Engineer: This site on a Burkholderiales biotin/lipoate A/B protein ligase mixes arginines, hydrophobic side chains and exposed backbone. How does a 67-residue minibinder satisfy all three?

The target: MIAGAGVRAKTGAAVEQDWNERQLAQQVRAAVWQVWTYLEPSIVLGCSQRTMLPAAGAHRGREVLLRRSGGGAVLAGPWMLGLSVALPVGHGLWSPDVIASYRWLGELLAAVLREGGVLASALPPPQARAMAPTDGLQWACFGGLSPWEVVAGGRKIAGLAQVRSRNGVLLSAGVLLSAPDWALLCTVLGRPPAQIASLASVTTSWAEQNGDTAMAAALPQHLDAGLRAALRAGEISGG

The starting binder: MNEAERLLEAFREEFPDYEILEIRRAGDSGTLTLSVEDKSGDRYLAVVELEDGDITYSIPPDWDSDE

Computed backbone of the complex, before any changes:
Amino acid sequence: MIAGAGVRAKTGAAVEQDWNERQLAQQVRAAVWQVWTYLEPSIVLGCSQRTMLPAAGAHRGREVLLRRSGGGAVLAGPWMLGLSVALPVGHGLWSPDVIASYRWLGELLAAVLREGGVLASALPPPQARAMAPTDGLQWACFGGLSPWEVVAGGRKIAGLAQVRSRNGVLLSAGVLLSAPDWALLCTVLGRPPAQIASLASVTTSWAEQNGDTAMAAALPQHLDAGLRAALRAGEISGG
Amino acid sequence: MNEAERLLEAFREEFPDYEILEIRRAGDSGTLTLSVEDKSGDRYLAVVELEDGDITYSIPPDWDSDE
């Protein structure tokens, strides 16, 4: 059984992170999901990145959060869509193989992007390994490329993360609609200015890949529909 | 056994196909960060955390950082 959810528009990254944490606080009994849009920039650090928190006053009034999932720093904002999926153990899309569990989500994101004319693919491990990121950028989520993450035009357009426990799994993703303010990210986290251009060179977005502009406005609804279909199908196959 | 040992044993039990290469950080309050390697030789940072009596794991598909 899926419990459903939908699109939560113009929310803050803190609301998303709180929602994510609550899903695994109790046993997940049915698949739930959310698609997120963001109004204001917010920096979200991976759980291993506490030492990257800026000194008081140095964050320039920007929200900087620490999330429970691993991975590199994300600059959430109006340039991206987020999504979260919680799965019960034993759901058809749940897998004991951590890397394999990313595949369905990466492939779903790629398929939705292709519907809009963005030639996207989710990279299996050998291809992701072969496209190793430029040295010094792995601190940023979009500065690296990991298995089943999504590329278009040879550059990363969507990133993935997960948290697992005996209660289930929480998968999350971020998809770029337009170029993030890389200068803001680098400045707040004290990274070399040269990395601004480096991040731009290894990433891409819906807009840069000439995705259909009418579909861009409805992309949250397309993602919601795709998630609902995949999660419903996973109930049948696991059942 | 202490908290760190409990978290290490839990990780080994949950993810028997991963080899622990290094304890990157042992936190004071129930958090470990581990450098781990899967069967294909790919390396990841794993976080094991004790929260409200439950153990959670994050093994993102990201490369070992420049830390």
């Amino acid at each position: 059984m899926i419990a459903g959810a939908g699109v939560r528009a113009k929310t803050g990254a803190a609301v998303e992170q709180d929602w994510n944490e609550r899903q695994l606080a109790q046993q997940v009994r049915a698949a739930v999901w959310q698609v997120w849009t963001y109004l204001e920039p917010s920096i979200v650090l991976g759980c291993s990145q506490r030492t990257m928190l800026p000194a008081a006053g140095a964050h320039r009034g920007r929200e900087v959060l620490l999330r429970r999932s691993g991975g590199g720093a994300v600059l959430a904002g109006p340039w991206m869509l987020g999504l979260s999926v919680a799965l019960p153990v034993g759901h058809g899309l749940w897998s004991p193989d951590v890397i394999a569990s990313y595949r369905w989500l990466g492939e779903l994101l790629a398929a939705v992007l292709r519907e809009g004319g963005v030639l996207a693919s989710a990279l299996p491990p050998p291809q992701a390994r072969a496209m190793a990121p430029t040295d010094g950028l792995q601190w940023a989520c979009f500065g690296g490329l990991s298995p089943w993450e999504v590329v278009a035009g040879g550059r990363k357009i969507a990133g993935l993360a997960q948290v697992r426990s005996r209660n289930g799994v929480l998968l999350s993703a971020g998809v770029l609609l337009s170029a993030p303010d890389w200068a803001l990210l680098c400045t707040v986290l004290g990274r070399p200015p040269a990395q601004i251009a480096s991040l731009a060179s290894v990433t891409t977005s819906w807009a840069e890949q000439n995705g259909d502009t009418a579909m861009a406005a409805a992309l949250p609804q397309h993602l919601d529909a795709g998630l609902r279909a995949a999660l419903r199908a996973g109930e049948i196959s696991g059942g | 056994m202490n908290e760190a040992e409990r978290l290490l044993e839990a990780f080994r039990e949950e993810f028997p196909d991963y080899e622990i290469l290094e304890i990157r950080r042992a936190g004071d309050s129930g958090t470990l960060t581990l450098s781990v390697e899967d069967k294909s030789g790919d390396r990841y940072l794993a976080v094991v955390e004790l929260e409200d009596g439950d153990i959670t794991y994050s093994i993102p598909p990201d490369w070992d950082s420049d830390e």

Analyst: Every structure and binding effect here is a computed prediction, not a measurement. Each candidate mutates the reference, the best binder so far, and is compared with it.

Engineer: What does F15R do?

Analyst: It brings a large predicted gain and becomes the reference. In a binder loop, F15 lies against target V98 and R164. Arginine instead hydrogen-bonds to target P96's backbone, and the pose shifts. That bond may outweigh the nearby like charge of R164.

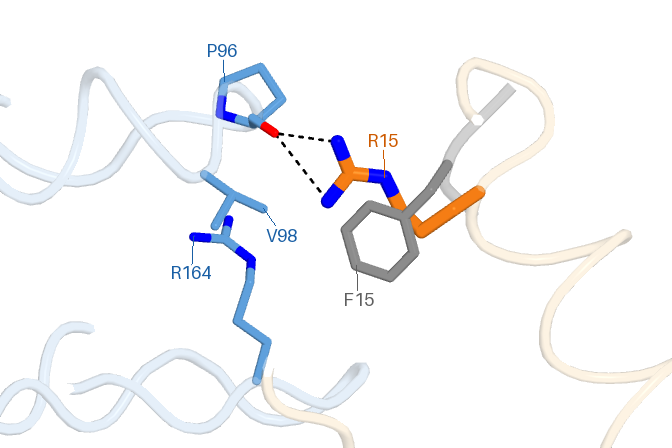
F15R beside target P96, V98 and R164, with the old side chain gray, the new orange and the target blue. These views use one predicted model apiece and draw its polar contacts as dashes; the text follows the consensus of the predictions, so the two can differ.

Engineer: And E14K, R15I and E51W together?

Analyst: That candidate is far inferior by the score. Strand residue W51 packs against target E21 and R68, and helical K14 still only grazes target R166. But isoleucine's side chain cannot hydrogen-bond to P96, a plausible cost, and the pose moves.

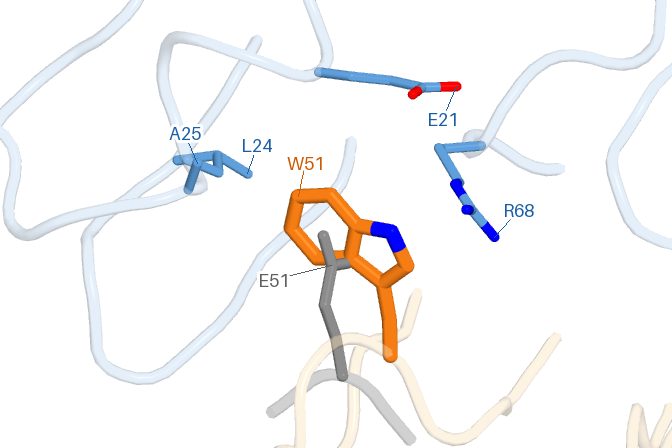
E51W with target E21, L24, A25 and R68.

Engineer: What about E49D with W63Q?

Analyst: They are predicted to impair binding. The binder's loop tryptophan rests on target G72 and Q138, whereas glutamine merely brushes Q138. Position 49 makes little contact either way, so the missing ring is the likelier cause.

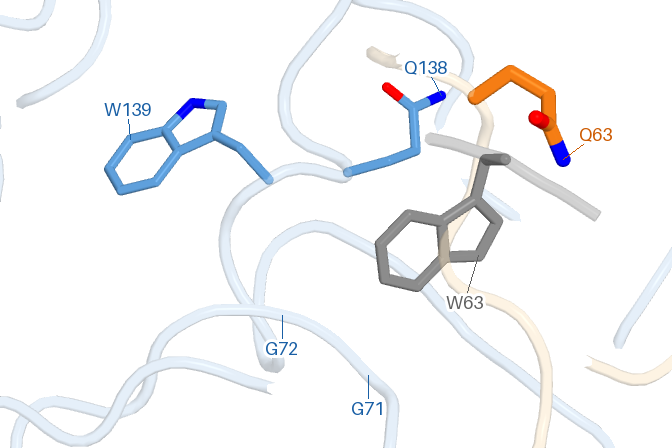
W63Q with target G71, G72, Q138 and W139.

Engineer: Suppose E49D comes with D28N and S29R.

Analyst: The predicted loss is large, and no reliable pose emerges. In the reference, binder loop residues D28 and S29 meet target R50 through a salt bridge and a hydrogen bond. Replacing that acid and adding a positive charge may repel R50.

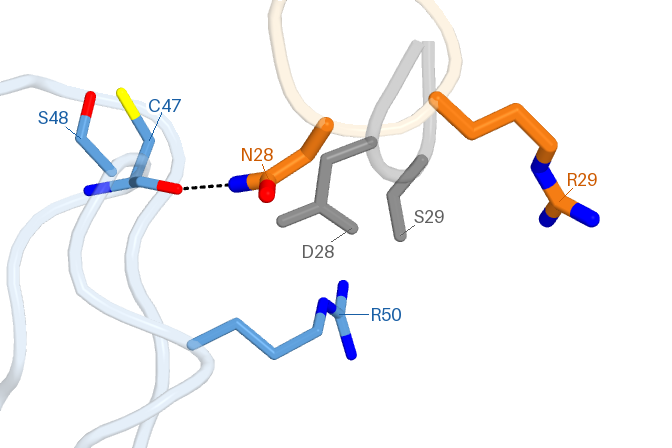
D28N and S29R with target C47, S48 and R50.

Engineer: How do V47A, D54E and S58T fare?

Analyst: The binder is less likely to bind, by the model. Among these strand positions, E54 keeps the salt bridge to target R166 and T58 adds packing, but alanine mostly loses valine's contact with target C47. That could be the cost, though it is not isolated.

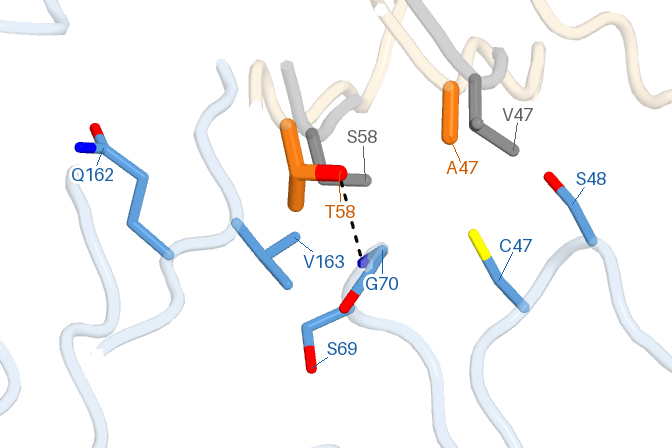
S58T and V47A with target C47, S48, S69, G70, Q162 and V163.

Engineer: R15Y with Y18F?

Analyst: A large predicted loss, with no trustworthy pose. Binder loop residue Y18 hardly reaches target V98, so suspicion falls on removing the arginine that bonds to target P96.

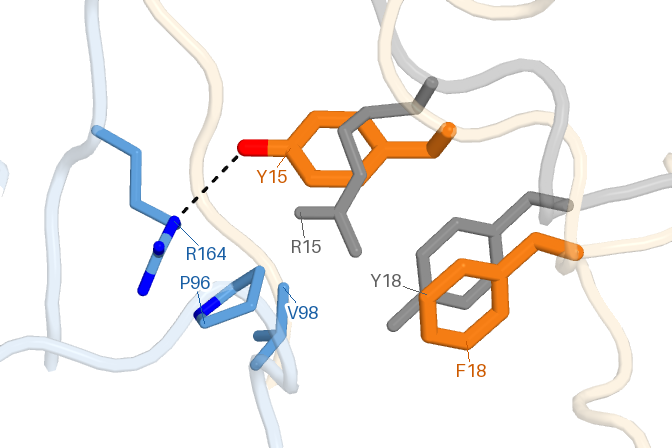
R15Y and Y18F with target P96, V98 and R164.

Engineer: What happens with T33E and D54L?

Analyst: The pair is predicted to improve binding, and both carry forward. On the binder's second strand, E33 settles against target S48, which threonine only skims. L54 trades a salt bridge with target R166 for packing on S165 and R166. Arginine's hydrocarbon stem can accommodate leucine, though either mutation could explain the gain.

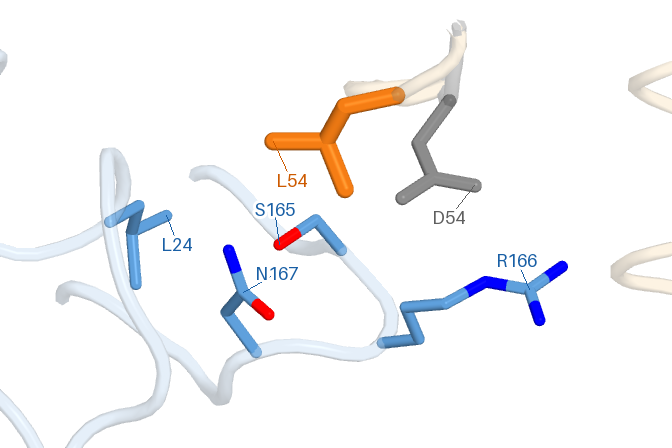
D54L with target L24, S165, R166 and N167.

Engineer: And D42Y alone?

Analyst: It is inferior by the score. On the third strand, tyrosine gives up a salt bridge with target R129 to lie against I99 and P125. The pose shifts, and binder L54, S58 and P61 lose contacts, perhaps more than the ring repays.

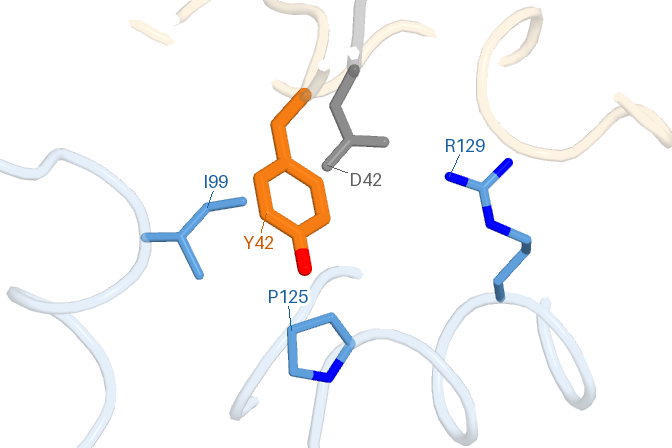
D42Y with target I99, P125 and R129.

Engineer: What does S29E do?

Analyst: It gives a predicted loss. The binder's serine now only grazes target R50, and glutamate finds no lasting partner despite its complementary charge. The contacts do not explain the decline.

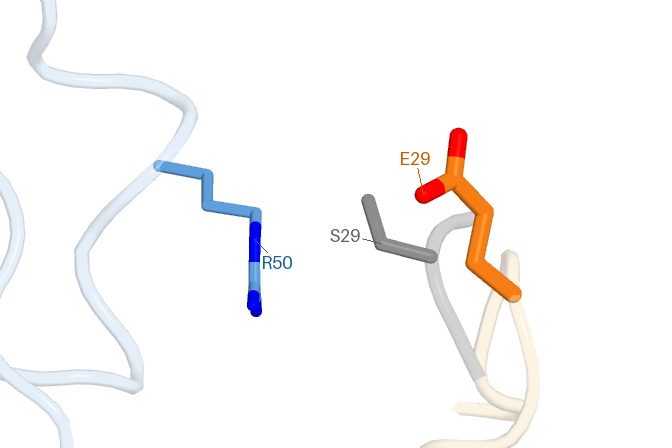
S29E with target R50.

Engineer: And V47D?

Analyst: The score is about level, so valine stays. Aspartate keeps the packing on target C47 and adds a hydrogen bond to S48, which may just repay the cost of shielding a polar group from water.

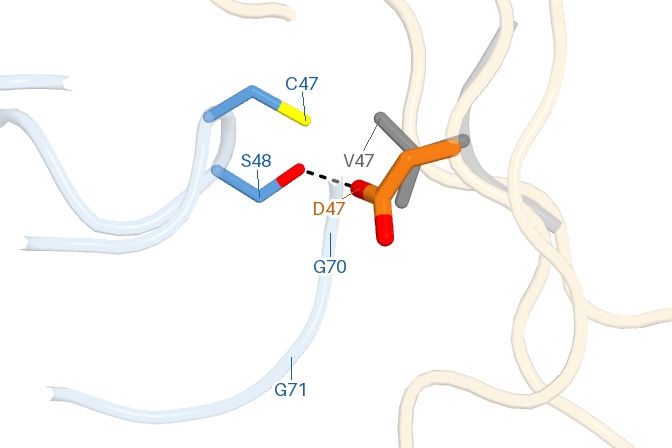
V47D with target C47, S48, G70 and G71.

Engineer: How about R15E, Y44W and D66E?

Analyst: Binding becomes far less likely, by the model, and the pose is uncertain. Glutamate cannot donate R15's hydrogen bond to target P96, and tryptophan may fit poorly where strand residue Y44 meets target I99. Binder D66 has no stable contact to lose.

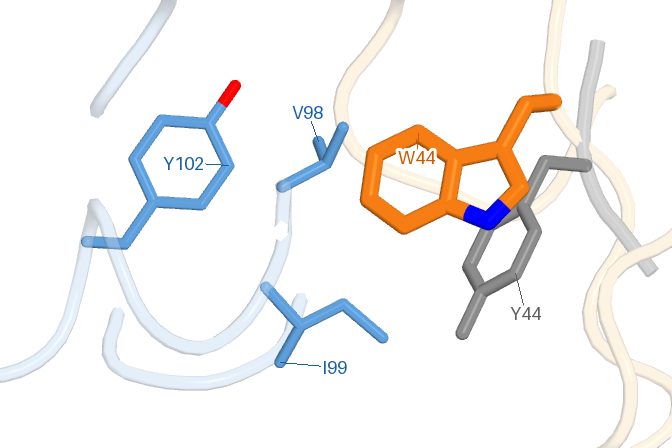
Y44W with target V98, I99 and Y102.

Engineer: I59Y with P61Q?

Analyst: They are predicted to impair binding severely. On the fourth strand, I59 sits against target V98 and P61 against S146. Tyrosine reaches target I99, S146, P147 and R129 instead, while glutamine makes only glancing contacts. The pose shifts and binder Y57 loses its backbone hydrogen bond to target R164, suggesting that the larger residues disrupt strand pairing.

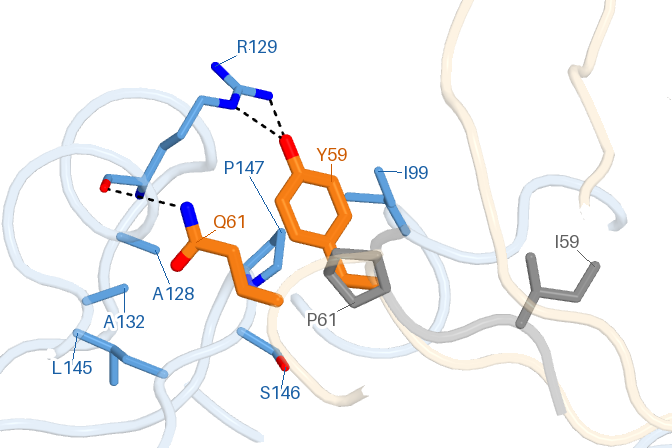
P61Q and I59Y with target I99, R129, S146 and P147, the old binder laid onto the new pose.

Engineer: What about E33K?

Analyst: The result is a predicted loss. Lysine largely gives up glutamate's packing on target S48. A positive charge may also suit this arginine-rich site poorly here.

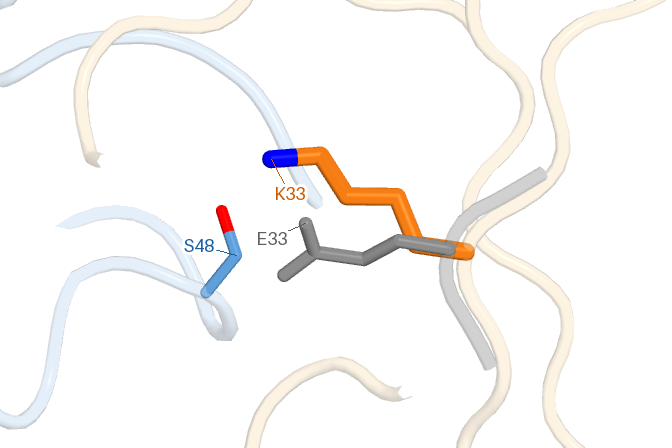
E33K with target S48.

Engineer: And S40D, P60T and D64E?

Analyst: This candidate is superior by the score and becomes the reference. The longer E64 reaches from a binder loop to target Q138, T60 keeps proline's packing on target G70, and position 40 stays without a steady partner. The added reach may help, but credit cannot be divided.

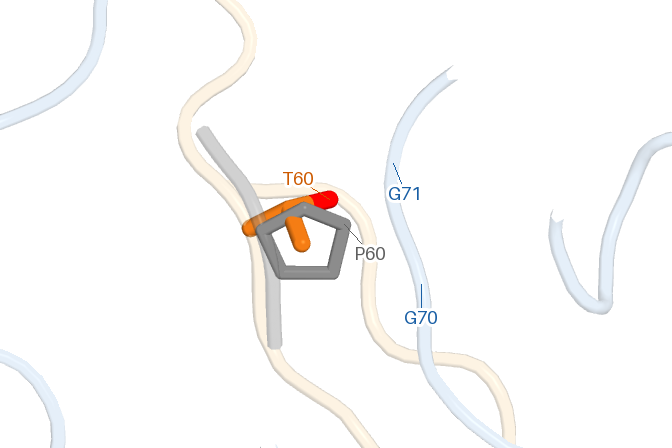
P60T with target G70 and G71.

Engineer: What do R25P, D42Y and E67R give?

Analyst: A predicted gain, so all three are kept. Y42 again exchanges the salt bridge with target R129 for packing on I99, while P25 and R67 hold no steady contact. Elsewhere, binder D28 pairs with target R50, Y44 with V98 and V47 with G70, though some other contacts lapse. Since D42Y alone is a predicted loss on an earlier reference, its effect may depend on the surrounding sequence.

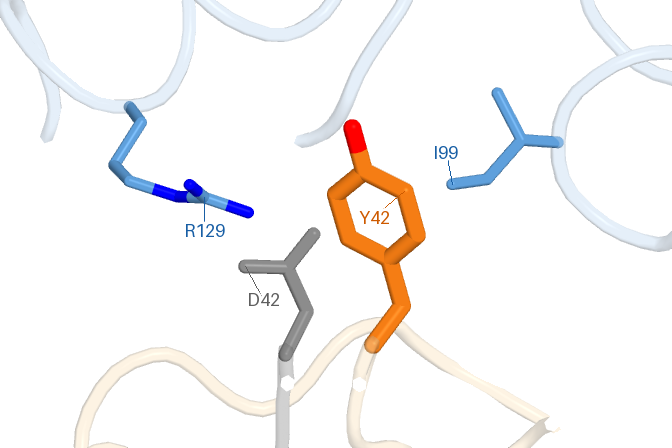
D42Y with target I99 and R129.

Engineer: A26S, Y44L and L54H?

Analyst: They leave the binder far inferior by the score. L44 scarcely reaches target I99, where tyrosine covers both V98 and I99. H54 hydrogen-bonds to target R166 but loses leucine's packing on S165 and N167, and S26 drops a faint contact with target S48. Reduced packing is a plausible cause.

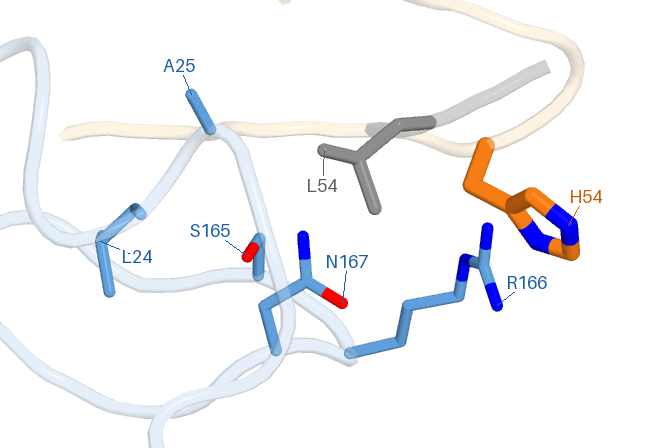
L54H with target L24, A25, S165, R166 and N167.

Engineer: What about E14Q, Y44K and P61N?

Analyst: The predicted loss is large, leaving no dependable pose. The mutations remove binder E14's salt bridge with target R166, the ring over target V98 and I99, and the proline against target S146 and P147. Any of these could matter.

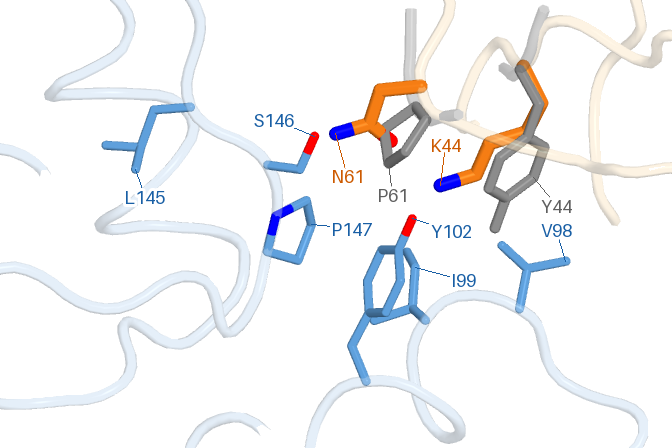
P61N and Y44K with target V98, I99, S146 and P147, the variant laid onto the earlier design's pose.

Engineer: And V47N?

Analyst: Predicted binding is essentially unchanged, and valine remains. Asparagine preserves the packing on target C47 and G70 and hydrogen-bonds to S48. As with aspartate, the bond brings no clear net benefit.

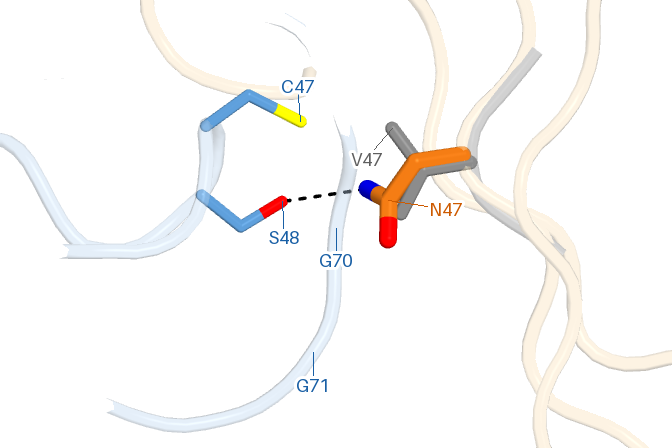
V47N with target C47, S48, G70 and G71.

Engineer: Which design comes out best?

Analyst: The one carrying F15R, R25P, T33E, S40D, D42Y, D54L, P60T, D64E and E67R. It is far superior to the start by the score, with a confidently predicted interface.

Its sequence: MNEAERLLEAFREERPDYEILEIRPAGDSGTLELSVEDKDGYRYLAVVELEDGLITYSITPDWESDR

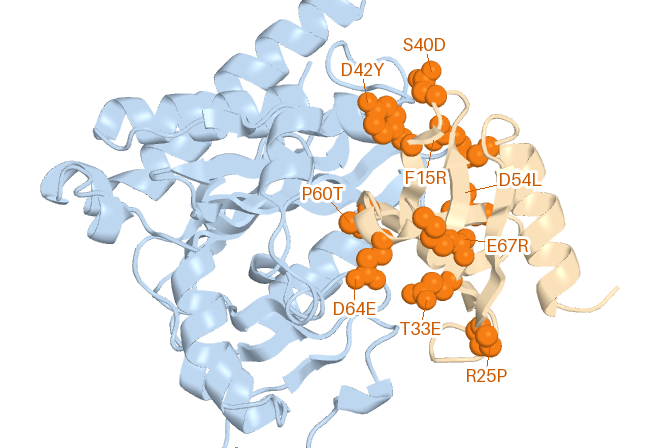
The final complex, with the target pale blue, the binder pale orange and side chains that differ from the start as orange spheres.

Engineer: So what does this target want?

Analyst: The predictions favor a binder strand that pairs, through the backbone of Y57 and I59, with target R164 and Q162. Around it they favor packing: Y44 on target V98 and I99, L54 along target S165 to N167, P61 on target S146 and P147, and W63 near target R129 and A132. Most of that evidence comes from combined mutations.

The clearest single preference is arginine at binder position 15, bonding to target P96's backbone. Glutamate beats lysine at 33, beside target S48, while 47 accepts valine, aspartate or asparagine. In the final model, binder acids meet target arginines: E14 with R166, D28 with R50, and E49 and E51 with R68.

The predictions argue against replacing R15, removing the rings at 44 and 63, enlarging 59 and 61 together, or assuming that an acid helps just because an arginine is nearby.